A glutamate juts from a helix of our target, a bacterial IS200-family transposase, with isoleucines beside it and a histidine-bearing sheet nearby. Our binder is a nanobody modelled across both surfaces.

Target sequence: MDNASIAHTRWNCTYHIVFIPKYRRKIMYGETKKDIVEILKKLCEMKQITLIEGKVCKDHVHMYIAIPPKLCVSECMAYLKGKSALMLFDRHPEYRSRWGERHFWARGYYVATVGNVNEDTIIEYIRQQEESDKLEDGRK

Starting nanobody: DVQLQASGGGSVQAGGSLRLSCVASQNIDDFFIVGWYRQVPGSQRERVALILDFKTEYAGSVEGRFTISRDNAKNSIYLQMNNLKPEDSAVYYCRAASSRSYWGQGTQVTVSS

Here is the predicted structure of the unmutated complex.
């Protein structure tokens, strides 16, 4: 029984999470979408994060996941976003040149526990993040 | 500019059924949040049913009686309302949203005892 010490601890830490590409770029389709789906599934498996359901759309990722108690949401999100960006750039080196960015994903994310999804907050997160990215462009 | 046209309201006796429809002027695939809300005069507009990508959510008062669906090919959002109660009487509004929200004009539902 692998992880017997963890298996003796019952937990139900499930979350709805939404995050978007930098600038809310509509780029997650075709082979890029397939790669992102594969990468996120692999990363979840490696950290024992249960991917209950997920969808990669052109301009956002929505995940319904169970996170083990030893990993807080912020650590989980830093891992998923950070590692997925690196693995995606390894598969598509041209993205580094084309986008000119170290970060594939916008900063931040929306998170809610089961039963506490607030659609107005998601809409505001998306709007604010897109505006924040435009302000970064305008600084230089 | 996105326009939403709600229809299907009417008067029905308690225990009856109605099906609300909402037709969008453009492809609703662009909106990952769609829903139905209702408002009684003098009260706040309240969520009735929501689709967020793969997740549906219902107000507790309608769960098991109402079913939200969408038909992207017809740019339409539906609300099937069964076993209607007088408390369900309200103006029902459809919504489509991503970074902005668009609302339908509303359709009146009246349930008599």
């Amino acid at each position: 029984m692998d992880n017997a010490s963890i298996a003796h601890t019952r937990w139900n830490c499930t979350y709805h999470i939404v995050f978007i590409p930098k600038y809310r770029r509509k780029i997650m389709y075709g082979e890029t979408k397939k790669d992102i789906v594969e990468i996120l599934k692999k990363l979840c498996e490696m950290k024992q994060i249960t991917l209950i359901e997920g969808k990669v759309c052109k301009d956002h990722v929505h995940m319904y996941i169970a996170i083990p108690p030893k990993l807080c949401v912020s650590e989980c999100m830093a891992y998923l976003k950070g590692k997925s960006a690196l693995m995606l750039f390894d598969r598509h080196p041209e993205y580094r040149s084309r986008w000119g960015e170290r970060h594939f994903w916008a900063r931040g994310y929306y998170v809610a526990t089961v039963g506490n999804v607030n659609e107005d907050t998601i809409i505001e997160y998306i709007r604010q993040q897109e505006e924040s990215d435009k302000l970064e462009d305008g600084r230089k | 500019d996105v326009q939403l046209q709600a229809s299907g309201g009417g008067s029905v006796q308690a225990g009856g059924s109605l099906r609300l429809s909402c037709v969008a002027s453009q492809n609703i695939d662009d909106f990952f949040i769609v829903g139905w809300y209702r408002q009684v005069p003098g009260s706040q507009r309240e969520r009735v049913a929501l689709i967020l990508d793969f997740k549906t959510e219902y107000a507790g008062s309608v769960e098991g009686r109402f079913t939200i669906s969408r038909d992207n090919a017809k740019n339409s959002i539906y609300l099937q309302m069964n076993n209607l109660k007088p408390e369900d009487s309200a103006v029902y509004y459809c919504r489509a949203a991503s970074s902005r929200s668009y609302w339908g004009q509303g359709t009146q539902v009246t349930v008599s005892s």

Every structure and every effect on binding here comes from a model's prediction, and none is measured. Residues are numbered sequentially along each chain, not by an antibody scheme.

That glutamate, E119, starts with a hydrogen bond from the binder's Y37 and salt bridges from its R47 and R95. The binder's CDR1 loop rests on target I122 and I123, CDR2 lies against the sheet, and CDR3 reaches target R24 and R127.

## I33L and E57Q

What happens if we make I33L in CDR1 and E57Q in CDR2? The candidate ranks better, and both edits carry forward.

Binder I33 lay against target E119, I122 and I123, whereas L33 keeps only E119. Binder Q57 grazes target V117 and now E119, so removing its charge may ease repulsion. Elsewhere, binder D29 gains a salt bridge and a backbone hydrogen bond with target K55, and binder D30 meets target K58, while the binder's F32 and L52 lose some packing. We cannot credit either edit alone.

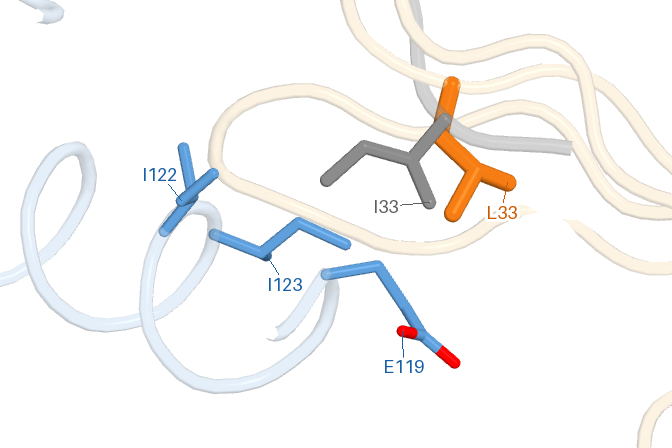
I33L beside target E119, I122 and I123, with the old side chain gray, the new one orange and target residues blue. Here and below, any dashes link polar atoms that lie close in one sampled model; the text goes by what most predictions agree on, which may be fewer bonds.

## F32R and L33I

Suppose CDR1 takes F32R together with L33I? This candidate is far less likely to bind, by the model.

Binder F32 had covered target E119, I122 and I123. Now the nanobody sits differently, with R32 against target W11 and hydrogen bonded to its backbone, and I33 on target I52. Since I33 suited the starting pose, the likelier culprit is a charge replacing a ring that covered hydrophobic side chains.

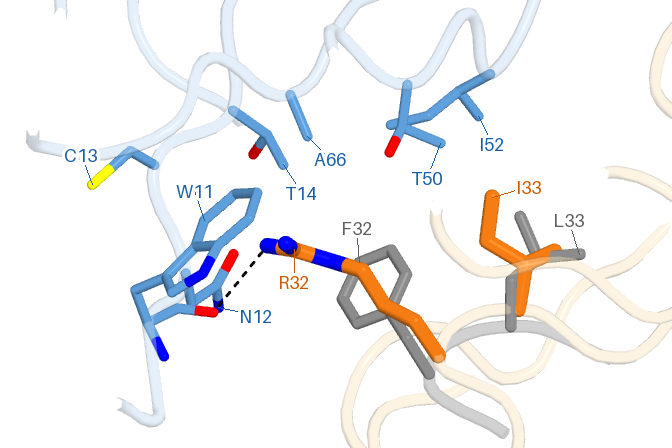
Overlay of F32R and L33I near target W11, N12, C13, T14 and I52.

## K55H

How does K55H fare in the binder's CDR2? It ranks far worse.

The lysine only brushed target H16, yet with histidine the model cannot place the nanobody reliably. So faint a contact does not explain the loss.

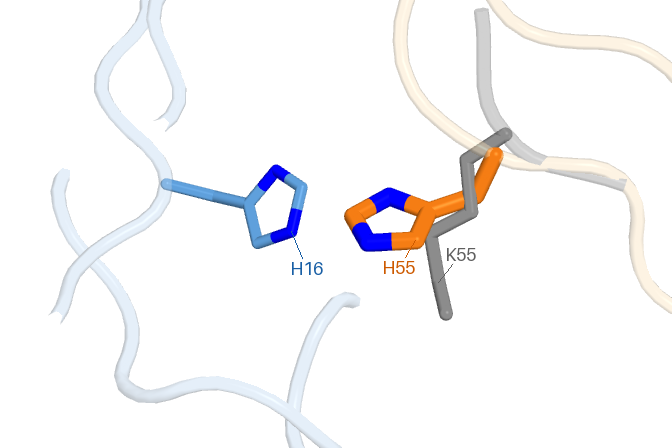
Overlay of binder edit K55H beside target H16.

## F32L and S98N

What about F32L in CDR1 with S98N in CDR3? The candidate is expected to be a stronger binder and becomes the best design so far.

Binder L32 sits against target H60 and I122, where phenylalanine touched E119, I122 and I123. Binder L52 leaves target E119 and regains H62 and I122. Binder N98, like the serine, skims target D59, I123 and I126, and adds a light touch on R24. A smaller hydrophobic residue at 32 may let both leucines settle around target I122, though the edits are not separated.

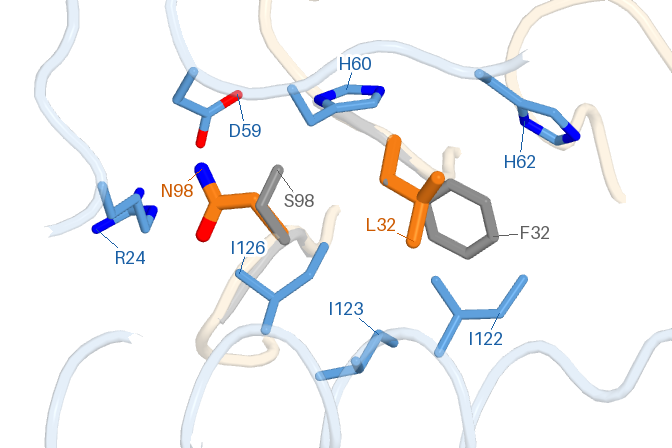
F32L and S98N with target R24, D59, H60, H62, I122, I123 and I126.

## K55H alongside L32 and N98

What does binder edit K55H do in this setting? The model finds the candidate far less likely to bind.

Again a glancing contact with target H16 gives way to no dependable placement. The lysine's charge or flexibility may matter, but the contacts cannot tell us.

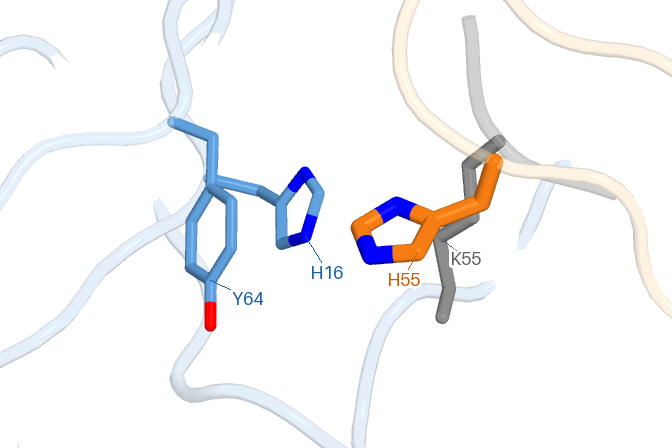
Overlay of binder edit K55H near target H16 and Y64.

## A97G

And if A97G removes a methyl group from CDR3? The candidate ranks better, so we keep the glycine.

Alanine pressed against target I123, which glycine hardly reaches. With a single edit, the credit is clear even though contact diminishes. Perhaps the methyl crowds the helix, or glycine lets the loop bend more comfortably.

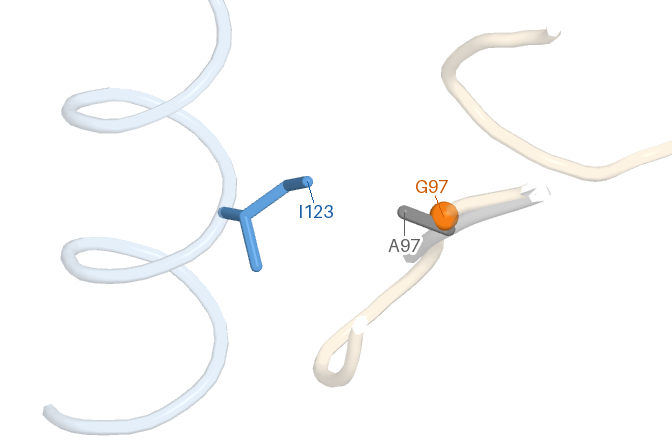
A97G next to target I123.

## V34I and K55H

How does the binder respond to V34I in CDR1 paired with K55H? It is expected to be a far weaker binder.

Binder V34 had no lasting contact with the target, binder K55 only grazed target H16, and the candidate finds no convincing pose. The earlier candidates make K55H the suspect, and we learn little about V34I.

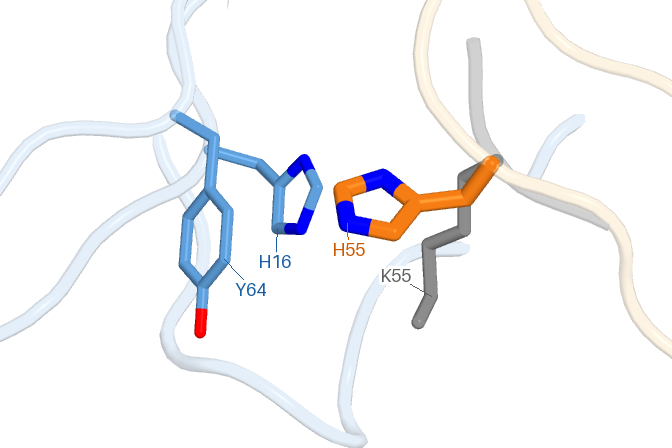
Overlay showing binder edit K55H with target H16 and Y64.

## K55H alongside G97

What if K55H alone is made in the best design so far? It ranks far worse.

The light touch on target H16 is again replaced by an uncertain pose, so the loss does not need V34I. Even a residue with little contact can be sensitive to replacement.

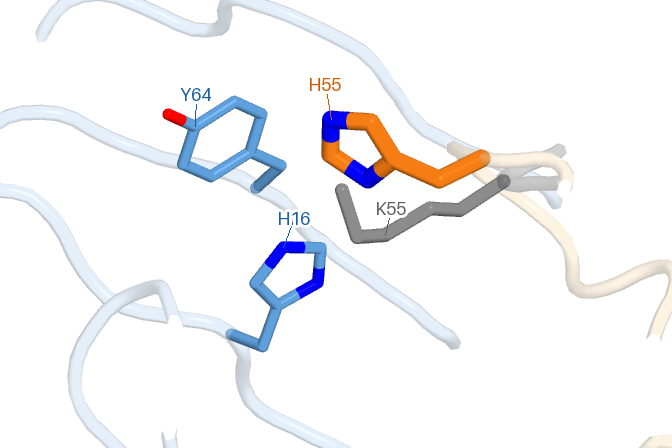
Binder edit K55H, overlaid beside target H16 and Y64.

## D53N and N98H

Where do D53N in CDR2 and N98H in CDR3 take us? To a candidate that is less likely to bind, by the model.

Binder N53 retains the aspartate's hydrogen bonds to target H60 and H62 but stops packing against H60. Binder H98 gains a hydrogen bond to target R24, while binder S99 loses target R127. A negative charge may suit the target's histidines and neighbouring K55 better than a neutral amide, although either edit could be responsible.

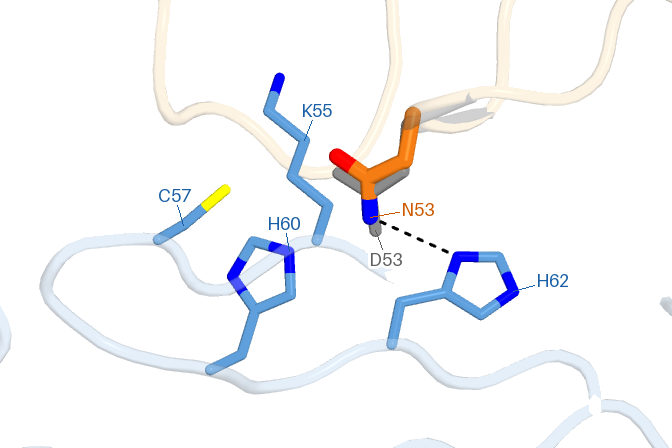
D53N among target K55, C57, H60 and H62.

## L52F and G97A

What would you expect from L52F in CDR2 with G97A in CDR3? The pair ranks far worse.

Binder F52 adds target V117 to the leucine's H62 and I122, and binder A97 restores packing against target I123. The binder's D29 and D30 gain salt bridges to target K55 and K58, but D30 loses target C57, and binder F54 trades target H16 for K55. Alanine at 97 already ranked below glycine, and the size of this drop suggests that the bulky ring costs something too.

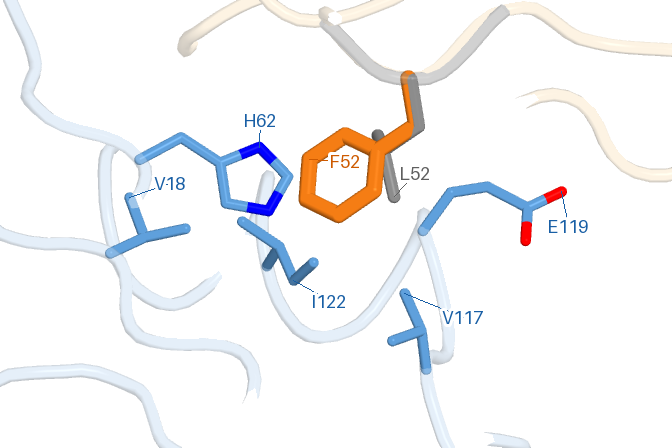
L52F with target V18, H62, V117, E119 and I122.

## L32S

What follows when L32S puts a small polar side chain in CDR1? The candidate is expected to be a much weaker binder.

Leucine covered target H60 and I122. With serine the nanobody shifts to another pose, where S32 hydrogen bonds to target K33 and touches target K55. Phenylalanine and leucine both keep the original pose, while the serine and arginine candidates leave it, which suggests a hydrophobic anchor.

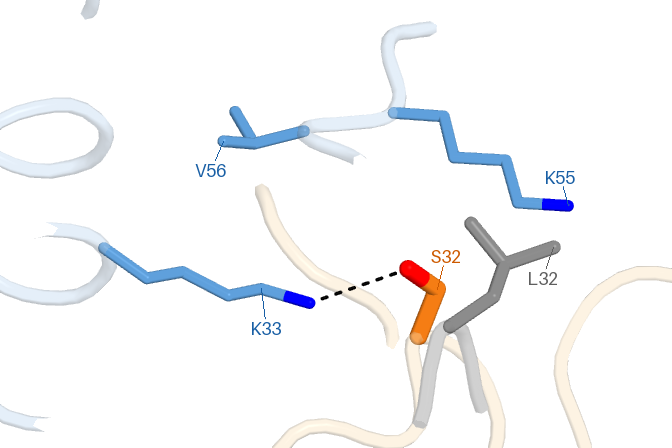
Overlay of L32S near target K33, K55 and V56.

## G97W and S99L

How does CDR3 take G97W and S99L? By the model, binding becomes far less likely.

Binder G97 just reached target I123, while binder S99 hydrogen bonded to target R24 and lay against R127. No reliable pose remains. Tryptophan probably crowds a spot where even alanine trails glycine, and leucine lacks a hydroxyl to offer the arginines, so both may contribute.

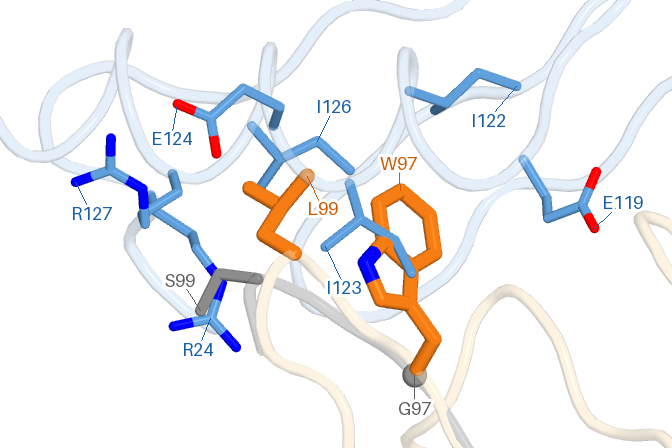
Overlay of G97W and S99L near target R24, I123, I126 and R127.

## F54Y and Q57Y

What comes of two tyrosines in CDR2, F54Y and Q57Y? The candidate ranks worse.

Binder Y54 keeps the phenylalanine's contacts with target H16, E53, G54, H62 and Y64. It adds hydrogen bonds to target H16 and H62 and to the backbone of M63 and Y64. Binder Y57 brushes target H16 and V117, where glutamine had no steady partner. The new bonds may not repay the cost of taking a hydroxyl out of water, or Y57 may be at fault.

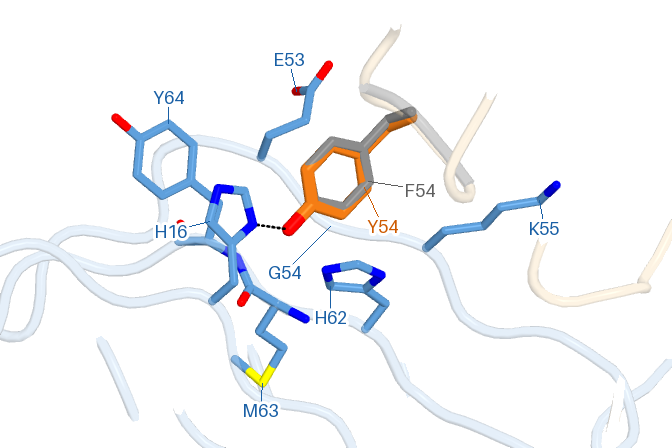
F54Y against target H16, E53, G54, H62, M63 and Y64.

## L33Q

What does L33Q do in CDR1? It gives what is expected to be a far weaker binder.

In the best design so far, L33 rests on target E119 and I123. With glutamine, the model settles on no trustworthy arrangement. Both isoleucine and leucine support the pose, so this spot seems to need a nonpolar side chain.

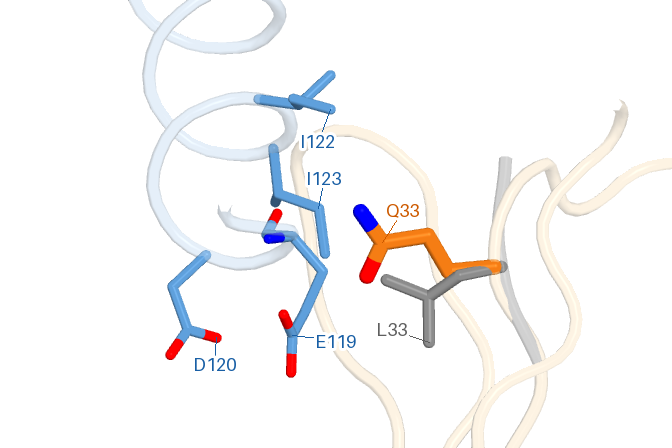
Overlay of L33Q beside target E119, D120, I122 and I123.

## L52F and D53G

And L52F combined with D53G in CDR2? This candidate ranks far worse.

Binder F52 spreads beyond target H62 and I122 to H16, V18 and V117. Binder G53, however, gives up the hydrogen bonds to target H60 and H62, and binder F54 loses target H16 and H62. Despite some gains elsewhere, the ring may displace its neighbour just as the polar anchor disappears.

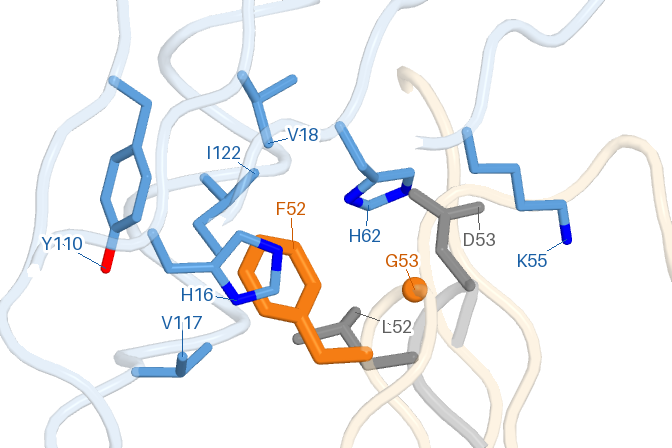
L52F and D53G with target H16, V18, K55, H62, V117 and I122.

## What the target wants

The best design overall carries F32L, I33L, E57Q, A97G and S98N. It ranks far better than the start, and its interface is predicted with confidence.

Final nanobody: DVQLQASGGGSVQAGGSLRLSCVASQNIDDFLLVGWYRQVPGSQRERVALILDFKTQYAGSVEGRFTISRDNAKNSIYLQMNNLKPEDSAVYYCRAGNSRSYWGQGTQVTVSS

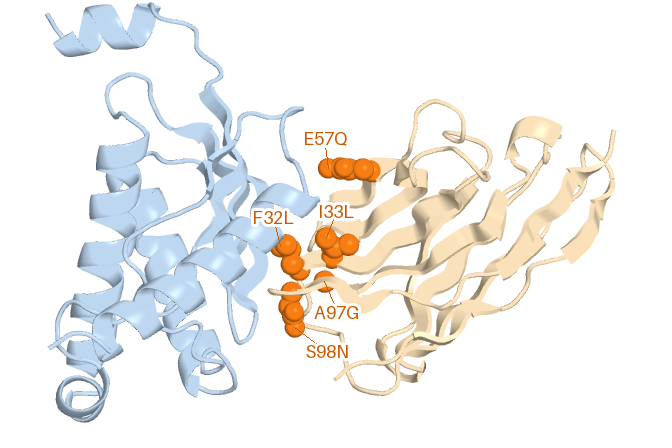
The whole final complex, with the target pale blue, the binder pale orange and side chains that differ from the start as orange spheres.

So what do the predictions favor? They favor medium-sized aliphatic side chains over target I122 and I123, supplied here by leucines at binder positions 32, 33 and 52. On the sheet, they favor an aspartate at binder 53 for target H60 and H62, with a phenylalanine beside it at 54. In CDR3, they favor glycine at 97 and, less certainly, a small polar residue at 99 facing target R24.

The binder's Y37, R47 and L50 surround target E119, and its R95 pairs with target D120, though no candidate tests these positions.

The predictions argue against polar residues at binder 32 or 33 and against histidine in place of its K55. Bulk at 52 or 97 also looks unfavorable, on the evidence of paired edits. Here, added contacts alone do not make a design rank better.